Side-chain replacements in a nanobody against a pyridoxamine 5'-phosphate oxidase putative domain-containing protein

The target, a pyridoxamine 5'-phosphate oxidase putative domain-containing protein from Sphaerotilaceae: MPRLPTDWTAHLESGVSHRLGGSHADGQPEICRGLAAQALPDGRVEVLLAANVADRLLDAVRENGRIAYVAAQPGSHRTLHVKGLDAEVFATTPAHGQLFERCRERFIARVEPYGFSRASIMAIWYDLDVHCLTGIRFTPCGAWDQTPGPGAGQAVELLR

The starting binder, a nanobody of 123 residues: QVQLVETGGGLVQAGGSLRLSCAASGSTSGIEGMGWFRQAPGKEREFVATIVFFLNEAYYADSVKGRFTISRDNGKNMVYLQMHSLKPEDTAIYYCAADIILALRRVRKRDYWGQGTQVTVSS

Structure prediction before any mutation:
């Protein structure tokens, strides 16, 4: 099973922003912010979302299994872009709630130095009902380092 | 608040070309994608093209693939729709739209729309 290199799997939990994109059969794209991510031991990537705002993206995933995922670290702008063709929607577990809490706290810690209070970060990025978490899980089929600079767009070699 | 202003519409003969522009102003930092929709008289508004910023990927309706190209200026506040091989059925009001996903409470439609620019393709 193809999987991300270890430094990129660590990136997913390091306090990054999460963004997802998909598209419908008619070509119309759907975009949504993610809340947390991890790589599983089998190499699949899981991204958690707030179900109450993700419904159109989830519908697109159910249509065709295609997903694009971008994880960017505040401050450094270190950025991973990953694509999947086998994406599926899944129901989260209490362990996913713990993942969300860890990712949230790490993101807050990275953003606070730029002049945001915890209260403002919670209002801007985490104004959601935590009872509404859902997940998208997929096998990476391609990945790119999109960190701004000379190496932007360089393919990340997936491990086998 | 975001304001979107479309320009570049007009009258053109079938087979001709036009380039539409959309300028975004105001609180633009939360925009994650911009695109074009169109509405012909008596028809519902339909998707034409969208560029998703964080993917740097363009998406097109089947009816315009190969004829229209959406692009974004490096300045980040301008989006263009280059239209070639125009047909009378492309006649419509073309609306710029912007998607914002920072606010998790947003309603499930496009957050911002321009006033539209008329494109008329004569035979």
């Amino acid at each position: 099973m193809p999987r991300l290199p270890t430094d990129w799997t660590a990136h997913l939990e390091s306090g990054v922003s999460h963004r997802l994109g998909g598209s419908h059969a008619d070509g119309q794209p759907e975009i949504c912010r993610g809340l947390a991510a991890q790589a599983l031991p089998d190499g699949r990537v899981e991204v958690l979302l707030a179900a109450n705002v993700a419904d159109r993206l989830l519908d697109a995933v159910r249509e065709n299994g295609r997903i694009a995922y971008v994880a960017a670290q505040p401050g450094s702008h270190r950025t991973l872009h990953v694509k999947g063709l086998d994406a599926e929607v899944f129901a989260t577990t209490p362990a996913h709630g713990q993942l969300f809490e860890r990712c949230r706290e790490r993101f807050i810690a990275r953003v606070e130095p730029y002049g945001f209070s915890r209260a403002s970060i919670m209002a801007i990025w985490y104004d959601l009902d935590v009872h509404c978490l859902t997940g998208i899980r997929f096998t990476p089929c391609g990945a790119w380092d999109q960190t701004p600079g000379p190496g932007a767009g360089q393919a990340v070699e997936l491990l086998r | 608040q975001v304001q979107l202003v479309e320009t570049g519409g007009g009258l053109v003969q079938a087979g001709g070309s036009l380039r539409l522009s959309c300028a975004a102003s105001g609180s633009t930092s939360g925009i994650e994608g911009m695109g074009w929709f169109r509405q012909a008289p008596g028809k519902e508004r339909e998707f034409v093209a969208t560029i998703v910023f964080f993917l740097n990927e363009a998406y097109y309706a089947d009816s315009v693939k190969g004829r229209f190209t959406i692009s974004r200026d490096n300045g980040k506040n301008m989006v263009y729709l280059q239209m070639h091989s125009l047909k009378p059925e492309d006649t419509a009001i073309y609306y710029c739209a912007a998607d914002i996903i920072l606010a998790l409470r947003r309603v499930r439609k496009r957050d911002y729309w321009g006033q539209g620019t008329q494109v008329t393709v004569s035979s």

The site lies mainly on target strands, including R19 to S23, G27 to R33, A68, V70, H81 and K83. Beside them are the helix residues R56 and I124 and a loop carrying D127 to D129. Every structure and binding outcome described here is a computational prediction, and none has been measured. Numbering runs sequentially along each chain and follows no antibody scheme.

Each mutant is made from the running best and compared with it, beginning with the starting binder.

Mutant 1. I101L and R110Y both fall in CDR3. Binder I101 rests against target I31 and R33, while binder R110 sits near the like charge of target R56. Following these replacements, the complex is predicted to be more stable, and this mutant becomes the running best. L101 lies against target I31 and C32 and forms a backbone hydrogen bond with R33, while Y110 grazes Q28 and P29. Binder K109 gains a salt bridge to target E30 and a hydrogen bond to the P29 backbone. A closer fit along the strand and relief of charge repulsion may both contribute, but their effects cannot be separated.

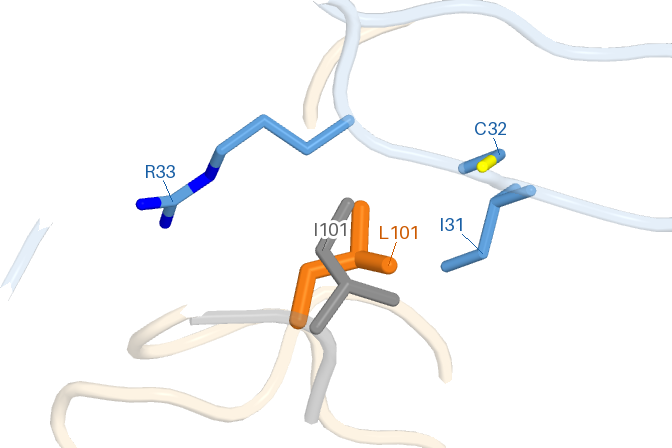
I101L beside target I31, C32 and R33, with the old side chain in gray, the new one in orange and target residues in blue. Throughout, dashed lines are the polar contacts of just the one model drawn; a bond that most other predictions lack is treated as absent in the text.

Mutant 2. E57P in CDR2 accompanies L101I and A103I in CDR3. Binder E57 forms a salt bridge with target K83, L101 lies along I31 to R33, and A103 contacts I124. The predicted binding call is a large loss, so the running best stays. The mutant has no reliable docked position from which to read contacts. Proline removes the charge that pairs with K83 and constrains the backbone, a plausible cause, though the other replacements may share the blame.

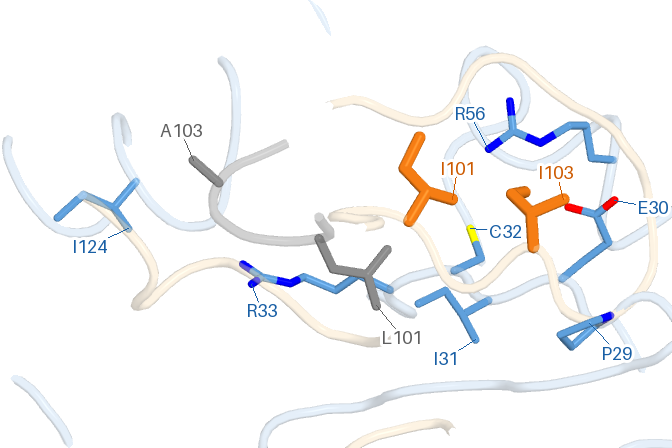
L101I and A103I, laid onto the earlier design's pose, near target I31, C32, R33 and I124.

Mutant 3. F54D in CDR2 is paired with L101V. Binder F54 nestles among target R19, L20, I31 and V70, and L101 lies along I31 to R33. The expected effect is that binding gets much weaker, and the mutant is dropped. The prediction finds no dependable way to place it on the target. Putting a small charged group into a largely nonpolar patch is probably costly, although the shorter valine may also matter.

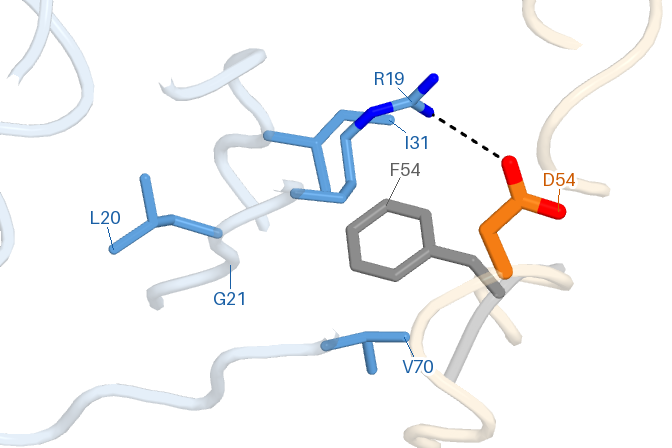
F54D with target R19, L20, G21, I31 and V70.

Mutant 4. The replacements are V52I in CDR2 and Y110G. Binder V52 sits against target P29 and I31, and Y110 brushes Q28 and P29. According to the prediction, the pair makes the binder worse at holding the target, so neither is kept. I52 retains the valine's partners, while G110 makes no lasting contact. Binder K109 loses target E30, and binder R106 gains a hydrogen bond to the I31 backbone but lies near the like charge of R56. These shifts suggest that CDR3 settles differently, perhaps because of the flexible glycine or the bulkier isoleucine.

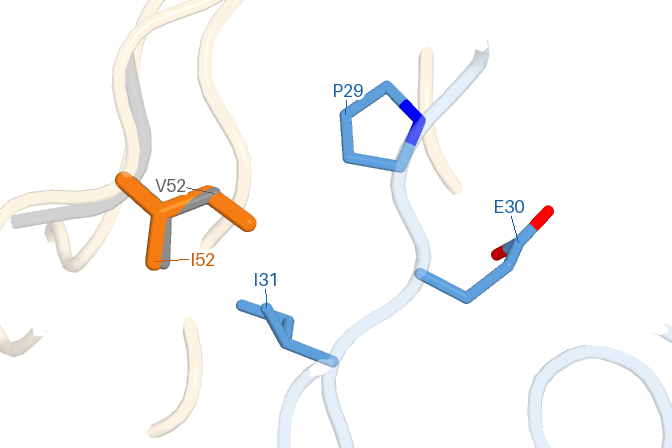
V52I with target P29, E30 and I31.

Mutant 5. I100T replaces a CDR3 residue that has no persistent contact with the target. Following I100T, the modelled complex is more stable, and this mutant becomes the running best. T100 also stays clear of the target, but its neighbor L101 now rests against target R33 as well. The benefit is probably indirect, with the smaller, more polar side chain letting the loop sit better.

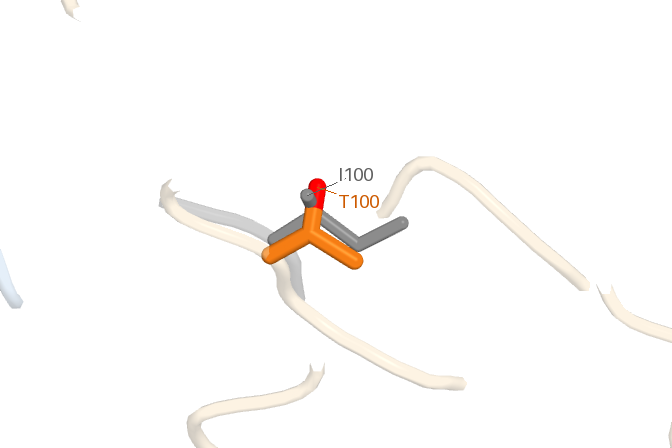
I100T, with no target residue close enough to be drawn.

Mutant 6. E32N in CDR1 is combined with E57R. Binder E32 forms a salt bridge with target R19, as E57 does with K83. The computed binding call is a large loss, and the running best is unchanged. N32 contacts target I31 instead of R19, and R57 places a positive charge beside K83. A new salt bridge from binder R105 to target D127 does not compensate. The basic residues on these strands seem to favor acidic partners, though the cost of each replacement is unknown.

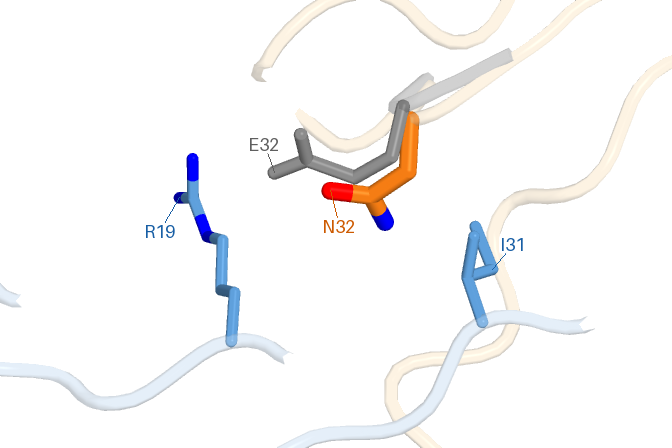
E32N with target R19 and I31.

Mutant 7. F54Y, L101I and L102Y are made together. Binder F54 contacts target R19, L20, I31 and V70, L101 runs along I31 to R33, and L102 only skims R33. Binding is expected to get much weaker, so the mutant is set aside. Y54 keeps the same partners and adds a hydrogen bond to the L20 backbone, I101 keeps the leucine's contacts, and Y102 grazes R33 and I124. These contacts do not explain the loss, and the added hydrogen bond is no guarantee of a better design.

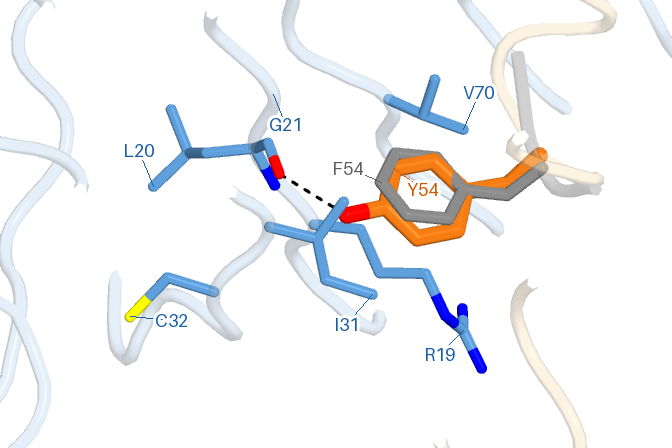
F54Y with target R19, L20, G21, I31, C32 and V70.

Mutant 8. R106Q alters a CDR3 residue in slight contact with target V53. According to the prediction, R106Q makes the binder worse at holding the target, and the arginine stays. Q106 has no lasting target contact. So small a change in contacts hardly accounts for the result, and the arginine may instead help to shape the loop.

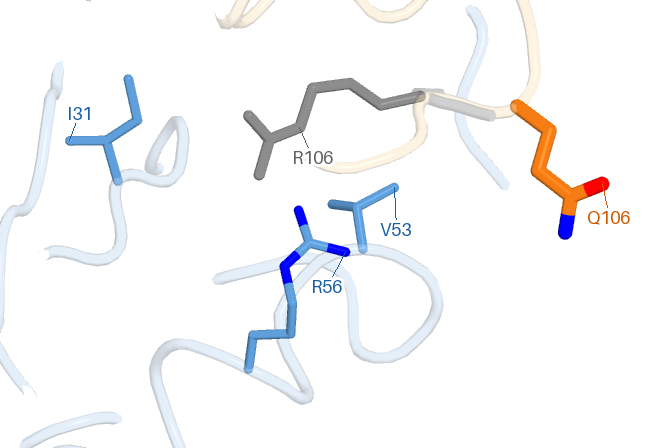
R106Q near target I31, V53 and R56.

Mutant 9. L55R in CDR2 comes with R108N in CDR3. Binder L55 leans on target A68 and H81, while R108 just reaches R56. Following these replacements, the complex is predicted to be far less stable, and both are discarded. No trustworthy binding arrangement emerges. A long, charged arginine is probably a poor substitute for leucine against A68 and H81, but R108N could contribute too.

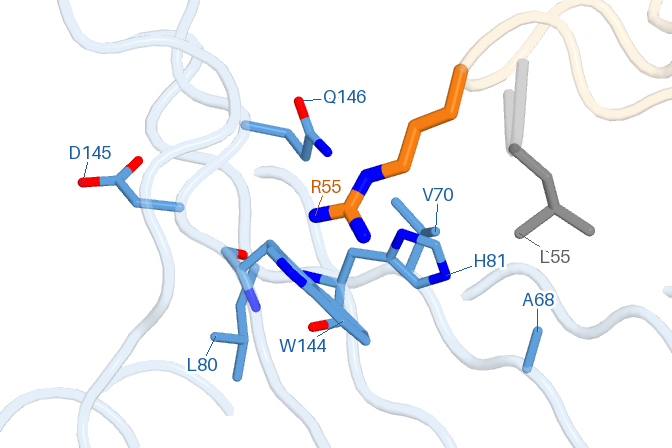
L55R, laid onto the earlier design's pose, near target A68, V70, H81 and W144.

Mutant 10. L101T and A103S put hydroxyl groups into CDR3. Binder L101 contacts target I31, C32 and R33, with a backbone hydrogen bond to R33, and A103 lightly touches R33 and I124. The predicted binding call is essentially no change, so the running best stands. T101 only brushes R33, and S103 has no regular partner. The leucine's contacts thus appear more dispensable than they look, at least when A103S is also present.

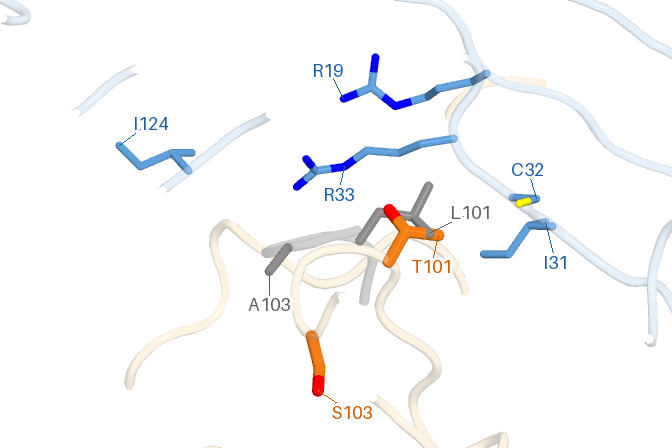
L101T and A103S with target R19, I31, C32, R33 and I124.

Mutant 11. E57Q, R106H and Y110Q span CDR2 and CDR3. Binder E57 pairs with target K83, R106 grazes V53, and Y110 grazes Q28. The expected effect is much weaker binding, and none of the replacements is carried forward. The mutant cannot be placed on the target with confidence. It gives up both the acid facing K83 and the arginine whose replacement is unfavorable in mutant 8, so several costs may add up.

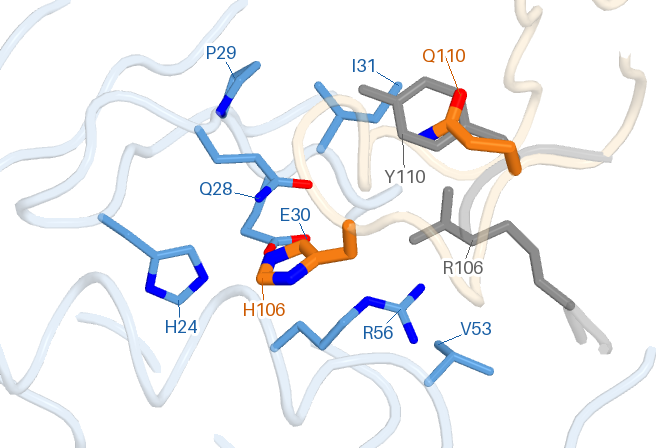
R106H and Y110Q, laid onto the earlier design's pose, near target Q28, P29, V53 and R56.

Mutant 12. V52P is paired with R106K. Binder V52 rests on target P29 and I31, and R106 has its light contact with V53. According to the prediction, the pair makes the binder far worse at holding the target, so the running best remains. The docking is too uncertain to show contacts. Proline may distort the backbone leading into CDR2, and lysine may not do the arginine's job despite sharing its charge.

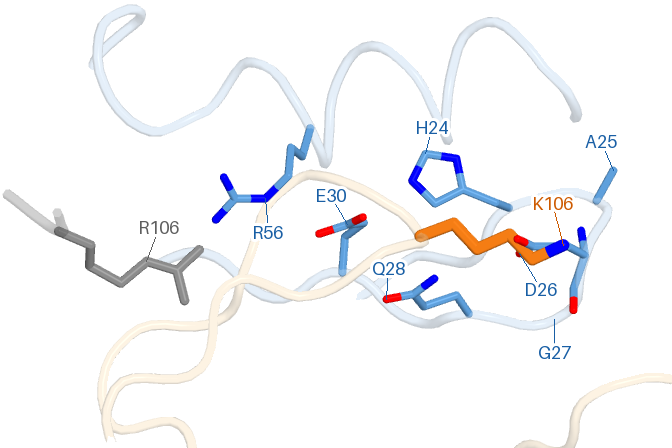
R106K, laid onto the earlier design's pose, near target D26, Q28, E30 and R56.

Mutant 13. L102Y is now made alone, at a position that skims target R33. Following L102Y, the modelled complex is about equally stable, and the leucine is retained. Y102 brushes target I124 instead, suggesting a peripheral position with room for a ring. The loss in mutant 7 therefore probably stems from F54Y, L101I or the combination of replacements.

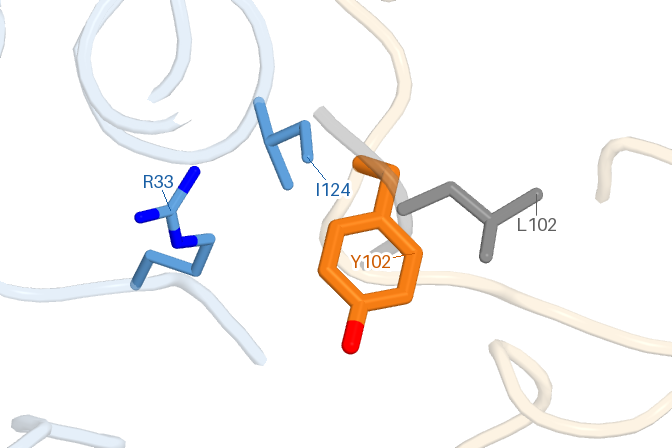
L102Y with target R33 and I124.

Mutant 14. K109R exchanges one basic CDR3 residue for another. Binder K109 forms hydrogen bonds with target Q28 and the P29 backbone, makes a salt bridge with E30, and lies against R56. The computed binding call is little or no change, and the lysine stays. R109 holds none of these contacts consistently. They may be worth little overall, as is often true of polar interactions that compete with water.

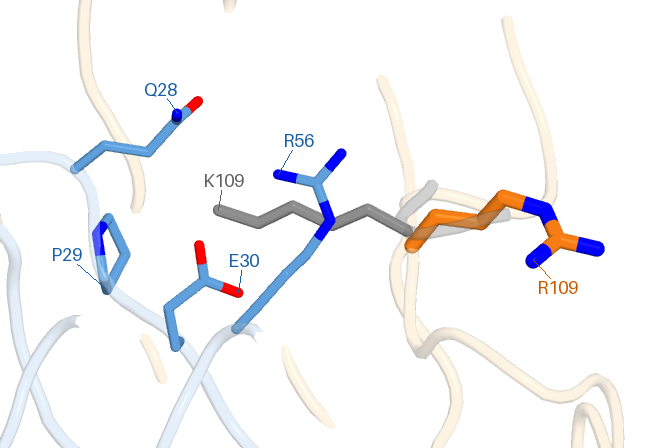
K109R with target Q28, P29, E30 and R56.

Mutant 15. G33E in CDR1 joins L104Y and V107R in CDR3. Binder G33 and V107 have no regular target contact, while L104 lightly touches I124, D127 and L128. The predicted effect is that binding gets stronger, and this mutant becomes the running best. Y104 lies firmly against target D127 and L128, E33 grazes P29 and I31, and R107 just reaches R56. Binder T50 loses its contact with target P29, and binder D99 with I31. The tyrosine's broad ring may suit the target loop, but no mutant isolates its contribution.

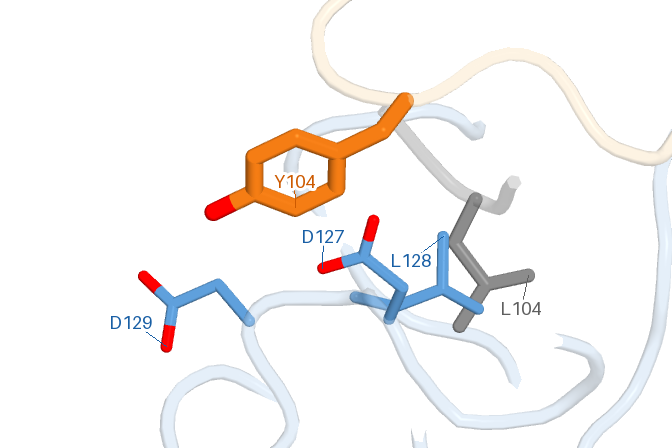
L104Y beside target D127, L128 and D129, with the old binder laid onto the new pose.

Mutant 15 is the best design overall, carrying G33E, I100T, I101L, L104Y, V107R and R110Y. It is predicted to bind far better than the starting binder, and its interface is modelled with confidence.

The final sequence: QVQLVETGGGLVQAGGSLRLSCAASGSTSGIEEMGWFRQAPGKEREFVATIVFFLNEAYYADSVKGRFTISRDNGKNMVYLQMHSLKPEDTAIYYCAADTLLAYRRRRKYDYWGQGTQVTVSS

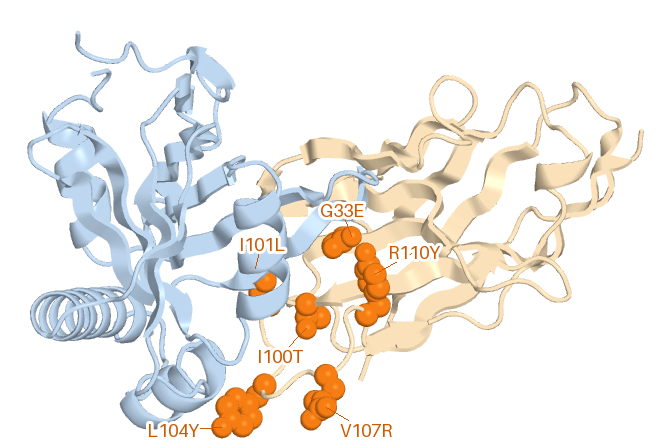
The whole final complex, with the target in pale blue, the binder in pale orange and the side chains that differ from the start as orange spheres.

The predictions favor a nonpolar center with acidic residues around it. Binder F47, V52 and Y59 cover target P29 and its surroundings, F54 occupies the patch formed by R19, L20, I31 and V70, and L55 covers A68 and H81. Binder E32 and E57 supply negative charges for target R19 and K83. Support for these choices comes from contacts and combined replacements, and F47 and Y59 are never varied.

In CDR3, the predictions favor threonine over isoleucine at 100 and arginine over glutamine at 106, each shown by a single replacement. The best design also has leucine at 101 along the target strand, and tyrosines at 104 and 110. Positions 102 and 109 tolerate the replacements tried, as do 101 and 103 when changed together to threonine and serine. The changes to avoid, judging from the combinations that fare poorly, are charged side chains at 54 or 55, proline at 52 or 57, and removal of the acids facing target R19 and K83.